Designing a minibinder against a VapC family toxin

The target is a type II toxin-antitoxin system VapC family toxin from Opitutae.

Target sequence: MIAFDTNHLLRHVLDDDTKQCAHVHSLIESAESADEQIHLLDLVLMETCWVLQSGMDFDREGWCHVLDNLLQDPVFSFDDSGRLWKALDRYRKGKADFDDYLILGHSESIGAKLETFDKKLKKEL

Starting binder sequence: NREIYPEQRKVYEKVKDLPPEEAVKRLKAKYREHAEKEGRYDDPLVDIMARYFLRRMRRLDAQ

Predicted starting complex, target first:
Amino acid sequence: MIAFDTNHLLRHVLDDDTKQCAHVHSLIESAESADEQIHLLDLVLMETCWVLQSGMDFDREGWCHVLDNLLQDPVFSFDDSGRLWKALDRYRKGKADFDDYLILGHSESIGAKLETFDKKLKKEL
Amino acid sequence: NREIYPEQRKVYEKVKDLPPEEAVKRLKAKYREHAEKEGRYDDPLVDIMARYFLRRMRRLDAQ
């Protein structure tokens, strides 16, 4: 099992016709042929979101579309897909940044009550 | 996550037999309707979204 870094995931999503895209696609094909998965870490998902939104002008719907497609692709594995689906649903309905909903989900998973100064997130708690 | 795949498959079934650029055009029309209501239509973004969805679903369908 391999893991993608942020740049590999960006090549997969953007498919911008570079040599790197061909390599990333070959890694996906190899994993599928071997009946193996490619892991996407929460940290990589957070960084990917930031790059797409800050560098490519993706809005909230753009990130929702990308993450929704990633979560439904059987070639990928995740730290906790259930937590990610819940974070995605909260992100669609709320106004805070995506990383806030990941942090909230992590806090909940360990039984911790999240403290925050973010007014947008506090309204949803 | 298997519970969400049937909904994406329904969208894909409407375009799976079309030439790639026609499939992209129909998918973009779907995303455009929502984006225009929000006053946020951005054709390059909608194009990336449509092409990523189509590319992924065709890869999975080919298996």

All structures and binding effects described here are computed predictions, not measurements.

Problem. Should the R40K variant of the binder be predicted to bind worse than the starting design, our first incumbent?

Solution. No, it is predicted to bind about the same. R40, in a binder loop, forms a salt bridge with target D59, whereas the shorter lysine only grazes that residue. The bridge apparently adds little here, or the retained positive charge is enough. The incumbent stays.

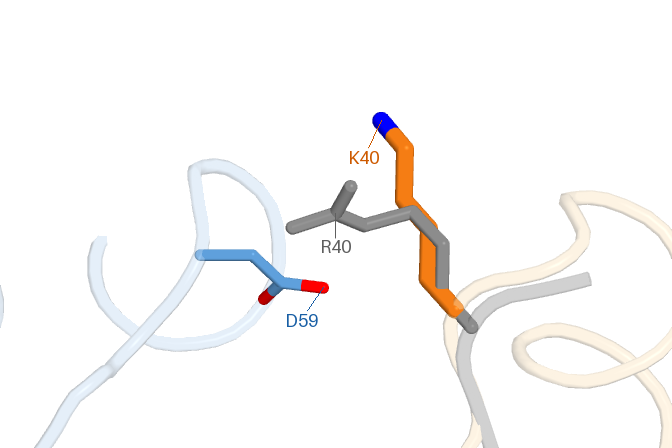
R40K beside target D59, with the old side chain in gray, the new one in orange and target residues in blue. Throughout, dashed lines are the polar contacts of just the one model drawn; the text counts only contacts that most of the models share.

Problem. What would you expect if R55Q were applied to the binder?

Solution. Expect weaker binding. From the binder's third helix, R55 hydrogen bonds to the backbone of target H12 and V13 and lies against target D15, forming a salt bridge. The variant cannot be placed reliably, so its contacts are unknown. Glutamine can donate hydrogen bonds but is neutral, which suggests that the positive charge matters. The edit is dropped.

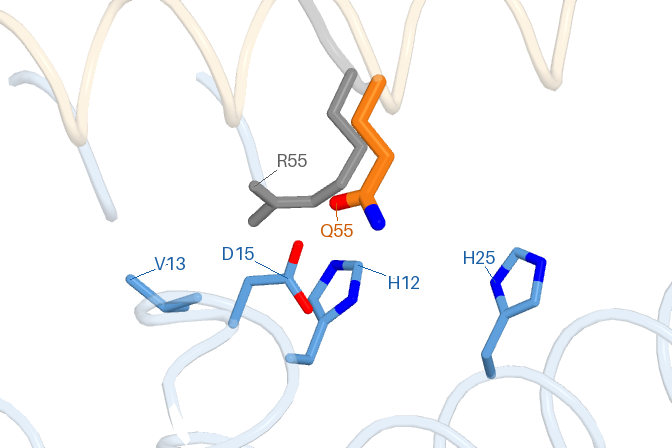
R55Q with target H12, V13, D15 and H25.

Problem. How does Y52L alter the binder's predicted recognition of the target?

Solution. Predicted recognition worsens. Y52, also in the third helix, hydrogen bonds to target H12 and rests against target H12, V13 and N69. Leucine has neither the ring nor the hydroxyl, and the variant finds no dependable binding position. This particular design may rely on the tyrosine to settle into place, so the incumbent stands.

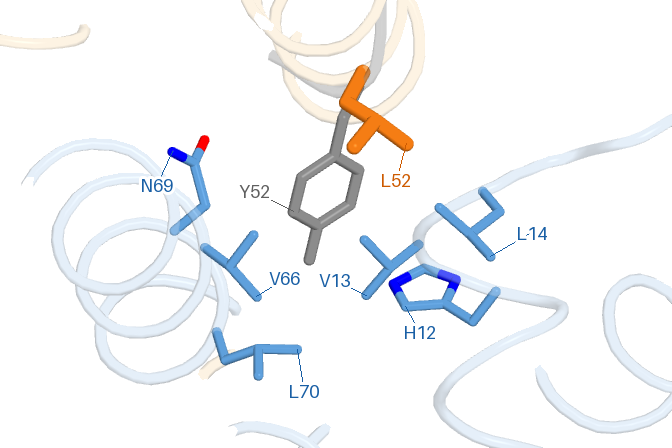
Y52L laid onto the earlier design's pose, with target H12, V13, L14, V66, N69 and L70.

Problem. Is Q8E+F53D+Q63E predicted to improve on the incumbent?

Solution. No, it is a predicted step backward. In the incumbent, Q8 of the first helix touches target Q72, F53 of the third helix brushes target H65 and N69, and the terminal Q63 hydrogen bonds to target E32. The variant's placement is uncertain. Its added negative charges may be repelled by a surface that carries E32, D68 and D73, but no single edit can be blamed. None is kept.

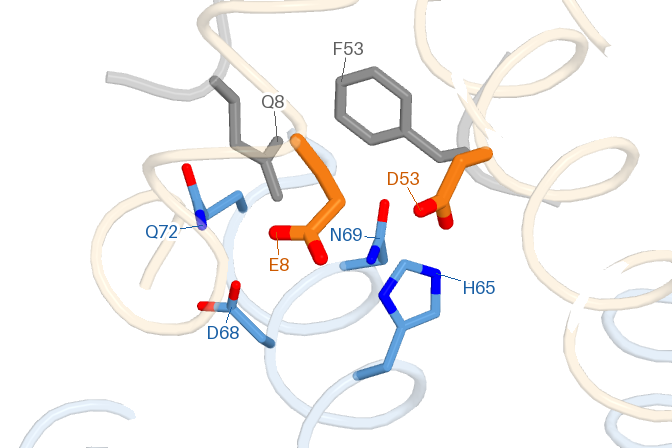
Q8E and F53D laid onto the earlier design's pose, with target H65, D68, N69 and Q72.

Problem. In deciding what to keep, should we expect I4Q to bind worse than the incumbent?

Solution. No, expect about the same binding. I4, in the binder's opening loop, contacts target Q72 and W85, and glutamine keeps only the W85 contact. This position does not seem to need a hydrophobic side chain. With nothing gained, I4 remains.

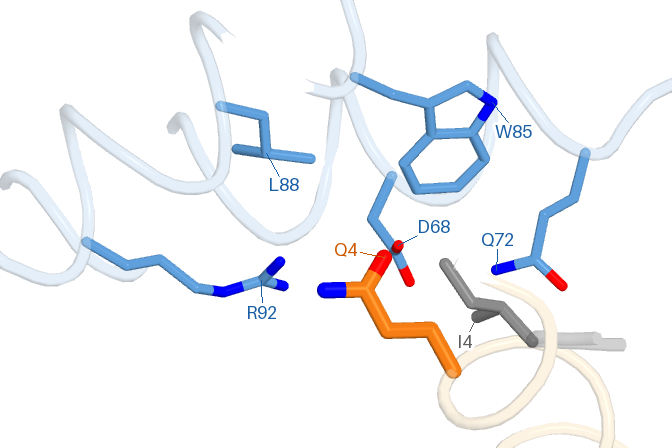
I4Q, with the old binder laid onto the new pose, near target D68, Q72, W85, L88 and R92.

Problem. What effect on binding would you expect from M49V+R59K?

Solution. Binding is likely to weaken. Both positions lie in the third helix. M49 leans on target H65 and shares a backbone hydrogen bond with it, while R59 contacts target I28 and forms salt bridges with target E32 and D73. No trustworthy pose emerges for the variant. Valine is shorter than methionine and less suited to a helix, and lysine is less able than arginine to span two carboxylates. Either could be responsible, and both edits are discarded.

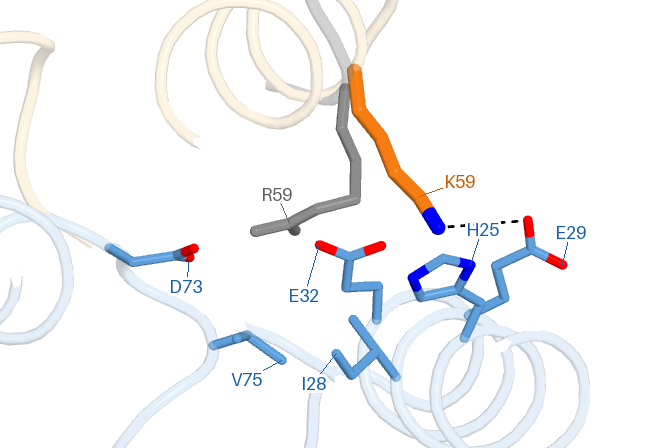
R59K with target H25, I28, E29, E32, D73 and V75.

Problem. How does R2S+P44R+L45Q change recognition in the prediction?

Solution. Predicted recognition improves. Binder position 2, in the opening loop, has no lasting contact before or after. Near the start of the third helix, P44 has none either, but R44 reaches target M56 and hydrogen bonds to its backbone. Q45 keeps the contact that L45 makes with target F58 and adds hydrogen bonds to target D59, including its backbone. The new polar contacts around this target loop plausibly explain the gain, though the credit cannot be divided. This variant becomes the incumbent.

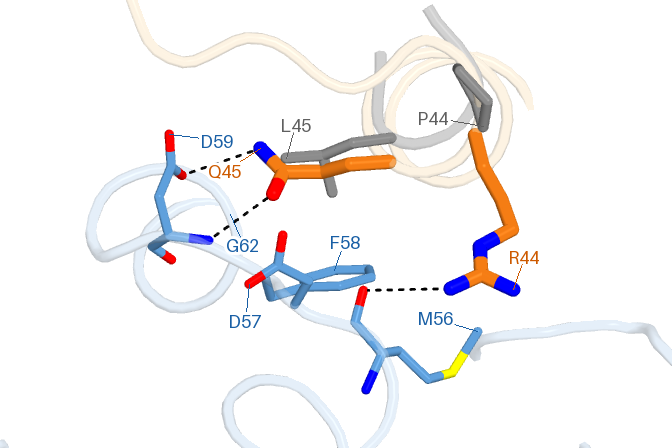
L45Q and P44R with target M56, D57, F58, D59 and G62.

Problem. Does Y5K+R56E count as a predicted improvement?

Solution. No, it is predicted to be far worse. Y5, in the opening loop, lies against target Q72 and W85. R56, in the third helix, hydrogen bonds to target N69 and its backbone and contacts target D73. The variant has no reliable placement. Reversing the charge beside D73 is a likely cause, but the loss of the tyrosine ring may also contribute. The incumbent is unchanged.

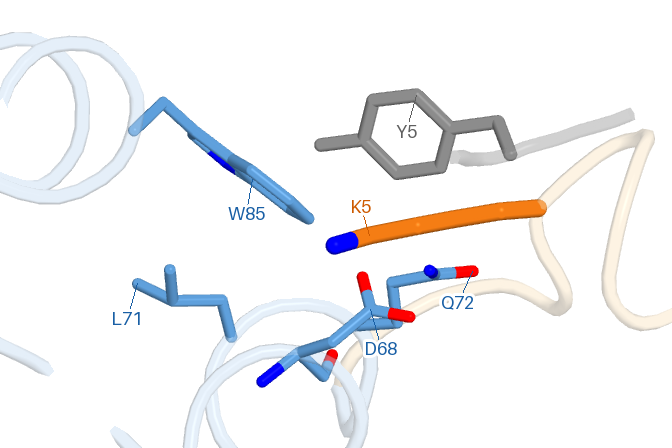
Y5K laid onto the earlier design's pose, with target D68, L71, Q72 and W85.

Problem. Should R44I+Q45K+F53Y be expected to bind worse than the incumbent?

Solution. Yes, it is predicted to be worse. I44 loses the arginine's hold on target M56. K45 still meets target F58 but trades the hydrogen bonds to target D59 for a salt bridge. Y53 only skims target H65 and N69, whereas F53 rests on H65.

The pose also shifts: binder I4 and Y5 leave target W85 for H65 and E61 respectively, and binder Q8 loses its hydrogen bond to target D68. The new salt bridge evidently does not offset the combined changes, and the edits are dropped.

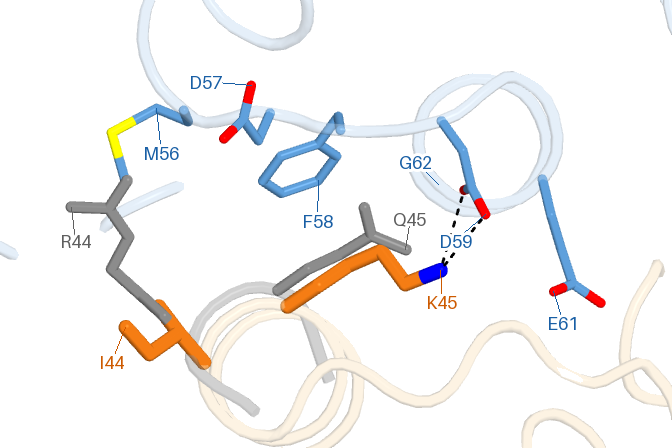
Q45K and R44I with target M56, D57, F58, D59, E61 and G62.

Problem. What would you expect from Y41F?

Solution. Expect roughly unchanged binding. In the loop before the binder's third helix, neither tyrosine nor phenylalanine keeps up a contact with the target, so the hydroxyl seems to matter little in this pose. The incumbent retains Y41.

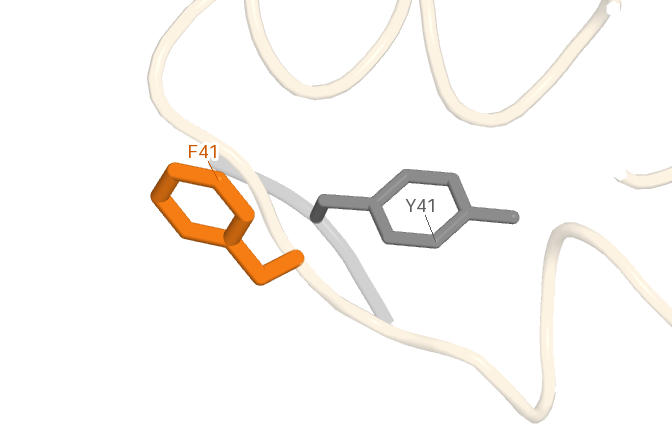
Y41F, with no target residue close enough to be drawn.

Problem. How does F53I affect modelled recognition?

Solution. Modelled recognition worsens. F53 sits against target H65, while isoleucine loses that contact and only brushes target N69. Binder I4 and Y5 again part from target W85, and binder Q8 from target D68. A flat ring may suit the histidine better than a branched side chain does, so F53 stays.

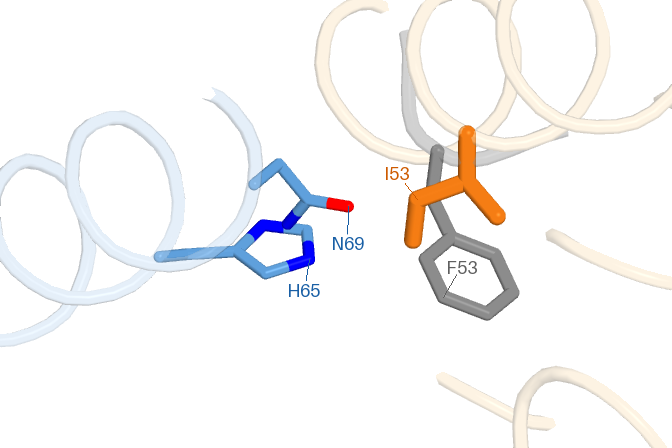
F53I with target H65 and N69.

Problem. Is R55A predicted to be an improvement on the incumbent?

Solution. No, it is a large predicted step backward, with no credible pose. Alanine can supply neither the arginine's hydrogen bonds to the backbone of target H12 and V13 nor its salt bridge with target D15. Together with R55Q, this points to a need for a long, positively charged side chain. The edit is rejected.

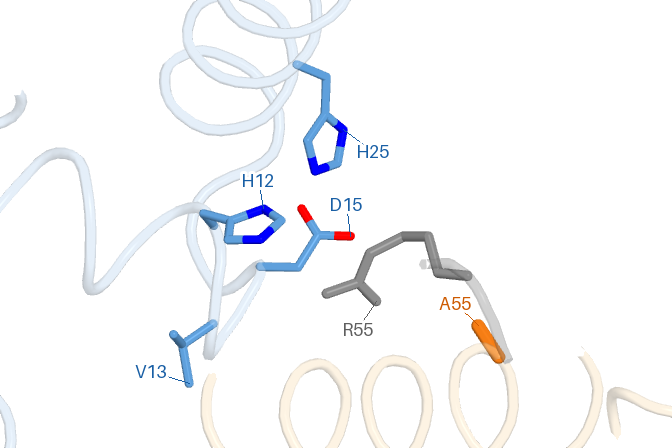
R55A with target H12, V13, D15 and H25.

Problem. Should Y52L, now applied to the incumbent carrying R2S+P44R+L45Q, be predicted to bind worse than that incumbent?

Solution. No, it is predicted to bind better. Leucine gives up the hydrogen bond to target H12, but keeps contact with target H12, V13 and N69 and adds the hydrophobic V66. Binder Q45 gains target G62, while binder I4 and Y5 lose target W85 and binder Q8 stops nestling against target Q72.

The same edit fares worse in the starting design, so its effect depends on the background. Perhaps the added contacts at binder positions 44 and 45 steady the helix enough for leucine to use the nonpolar patch. Y52L joins the incumbent.

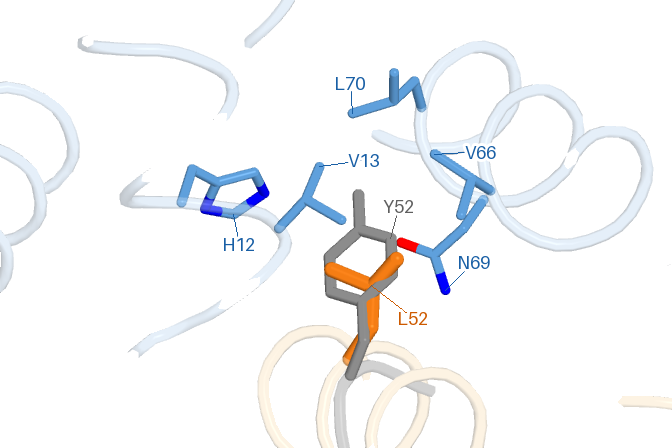
Y52L with target H12, V13, V66, N69 and L70.

Problem. What would you expect of H34Y+Y41F?

Solution. Expect stronger binding, probably. H34, in the binder's second helix, grazes target E61, and Y34 has no persistent contact. Y41 also only grazes E61, but F41 settles against target E61, G62 and H65. The pose shifts, bringing binder N1 and S2 into backbone hydrogen bonds with target H65 and N69 respectively, and S2 against target D68. Binder Q8 and Q45 lose their hydrogen bonds to target Q72 and D59.

The phenylalanine's new seat may help, but Y41F alone makes little difference in an earlier incumbent, so the credit belongs to the pair. Both edits are carried forward.

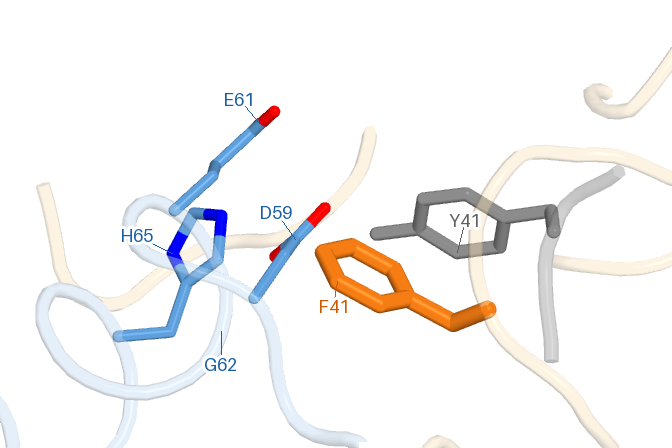
Y41F with target D59, E61, G62 and H65.

Problem. How does R55K alter predicted recognition?

Solution. Predicted recognition improves. Like the arginine, K55 hydrogen bonds to the backbone of target H12 and forms a salt bridge with target D15, but it nestles against H12 instead of D15. Binder S2 also gains a backbone hydrogen bond to target D68. Lysine preserves the charge that glutamine and alanine lack, and its slimmer tip may fit this pose better. The variant takes over as incumbent.

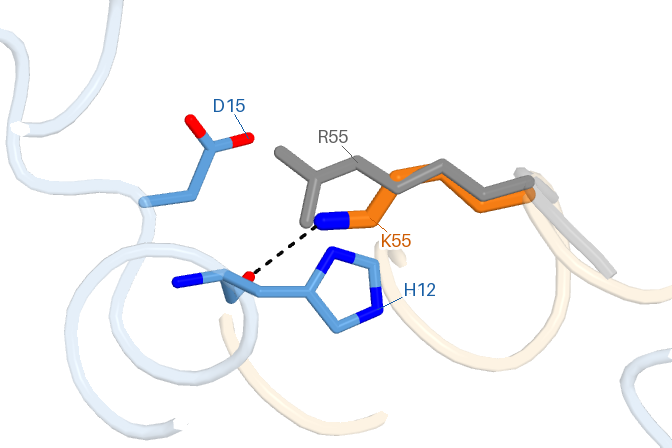
R55K with target H12 and D15.

Problem. Is R56S a predicted improvement?

Solution. No, the prediction is a step backward. R56 hydrogen bonds to target N69 and Q72 and lies along Q72 and D73. Serine bonds to the N69 backbone and touches N69 and D73, but misses Q72. Binder Y31 and F53 gain contacts with target H65 and N69, while binder M49, R51 and L52 lose target F58, D15 and V13 respectively. Arginine's reach and charge probably help seat the whole helix, and R56 is retained.

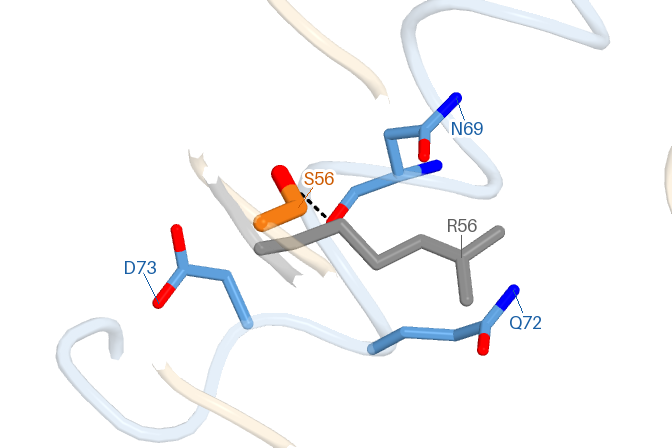
R56S with target N69, Q72 and D73.

The best design overall carries R2S+H34Y+Y41F+P44R+L45Q+Y52L+R55K. It is predicted to bind far better than the starting design, with a confidently modelled interface.

Final binder sequence: NSEIYPEQRKVYEKVKDLPPEEAVKRLKAKYREYAEKEGRFDDRQVDIMARLFLKRMRRLDAQ

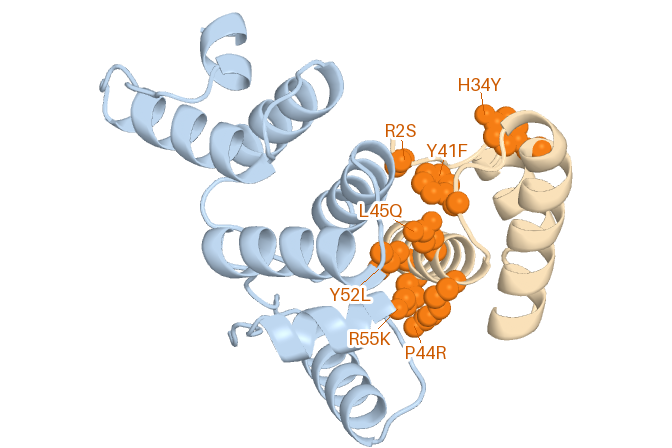
The whole final complex, with the target in pale blue, the binder in pale orange and the side chains that differ from the start as orange spheres.

The predictions favor a binder whose third helix carries most of the interface. At its centre, hydrophobic binder residues I48, M49 and L52 cover target V13, L14, M56, F58 and V66, although leucine at 52 is favored only once other edits are in place. Phenylalanine is preferred to isoleucine at binder position 53. Near the start of the helix, the favored design has hydrogen bond donors, with R44 now reaching the backbone of target L14 and Q45 that of M56 and D57. Beside them, binder F41 rests on target E61 and G62. The support for these three comes from combined edits.

Further along, the predictions favor long, positive side chains on the binder: lysine at 55 for target H12 and D15, arginine at 56 for target N69, Q72 and D73, and, less certainly, arginine at 59 for target E32 and D73. Binder positions 4 and 40 tolerate the edits tried. The predictions disfavor removing the charge at 55, shortening 56 and, judging from combined edits, adding acidic residues opposite this acidic surface.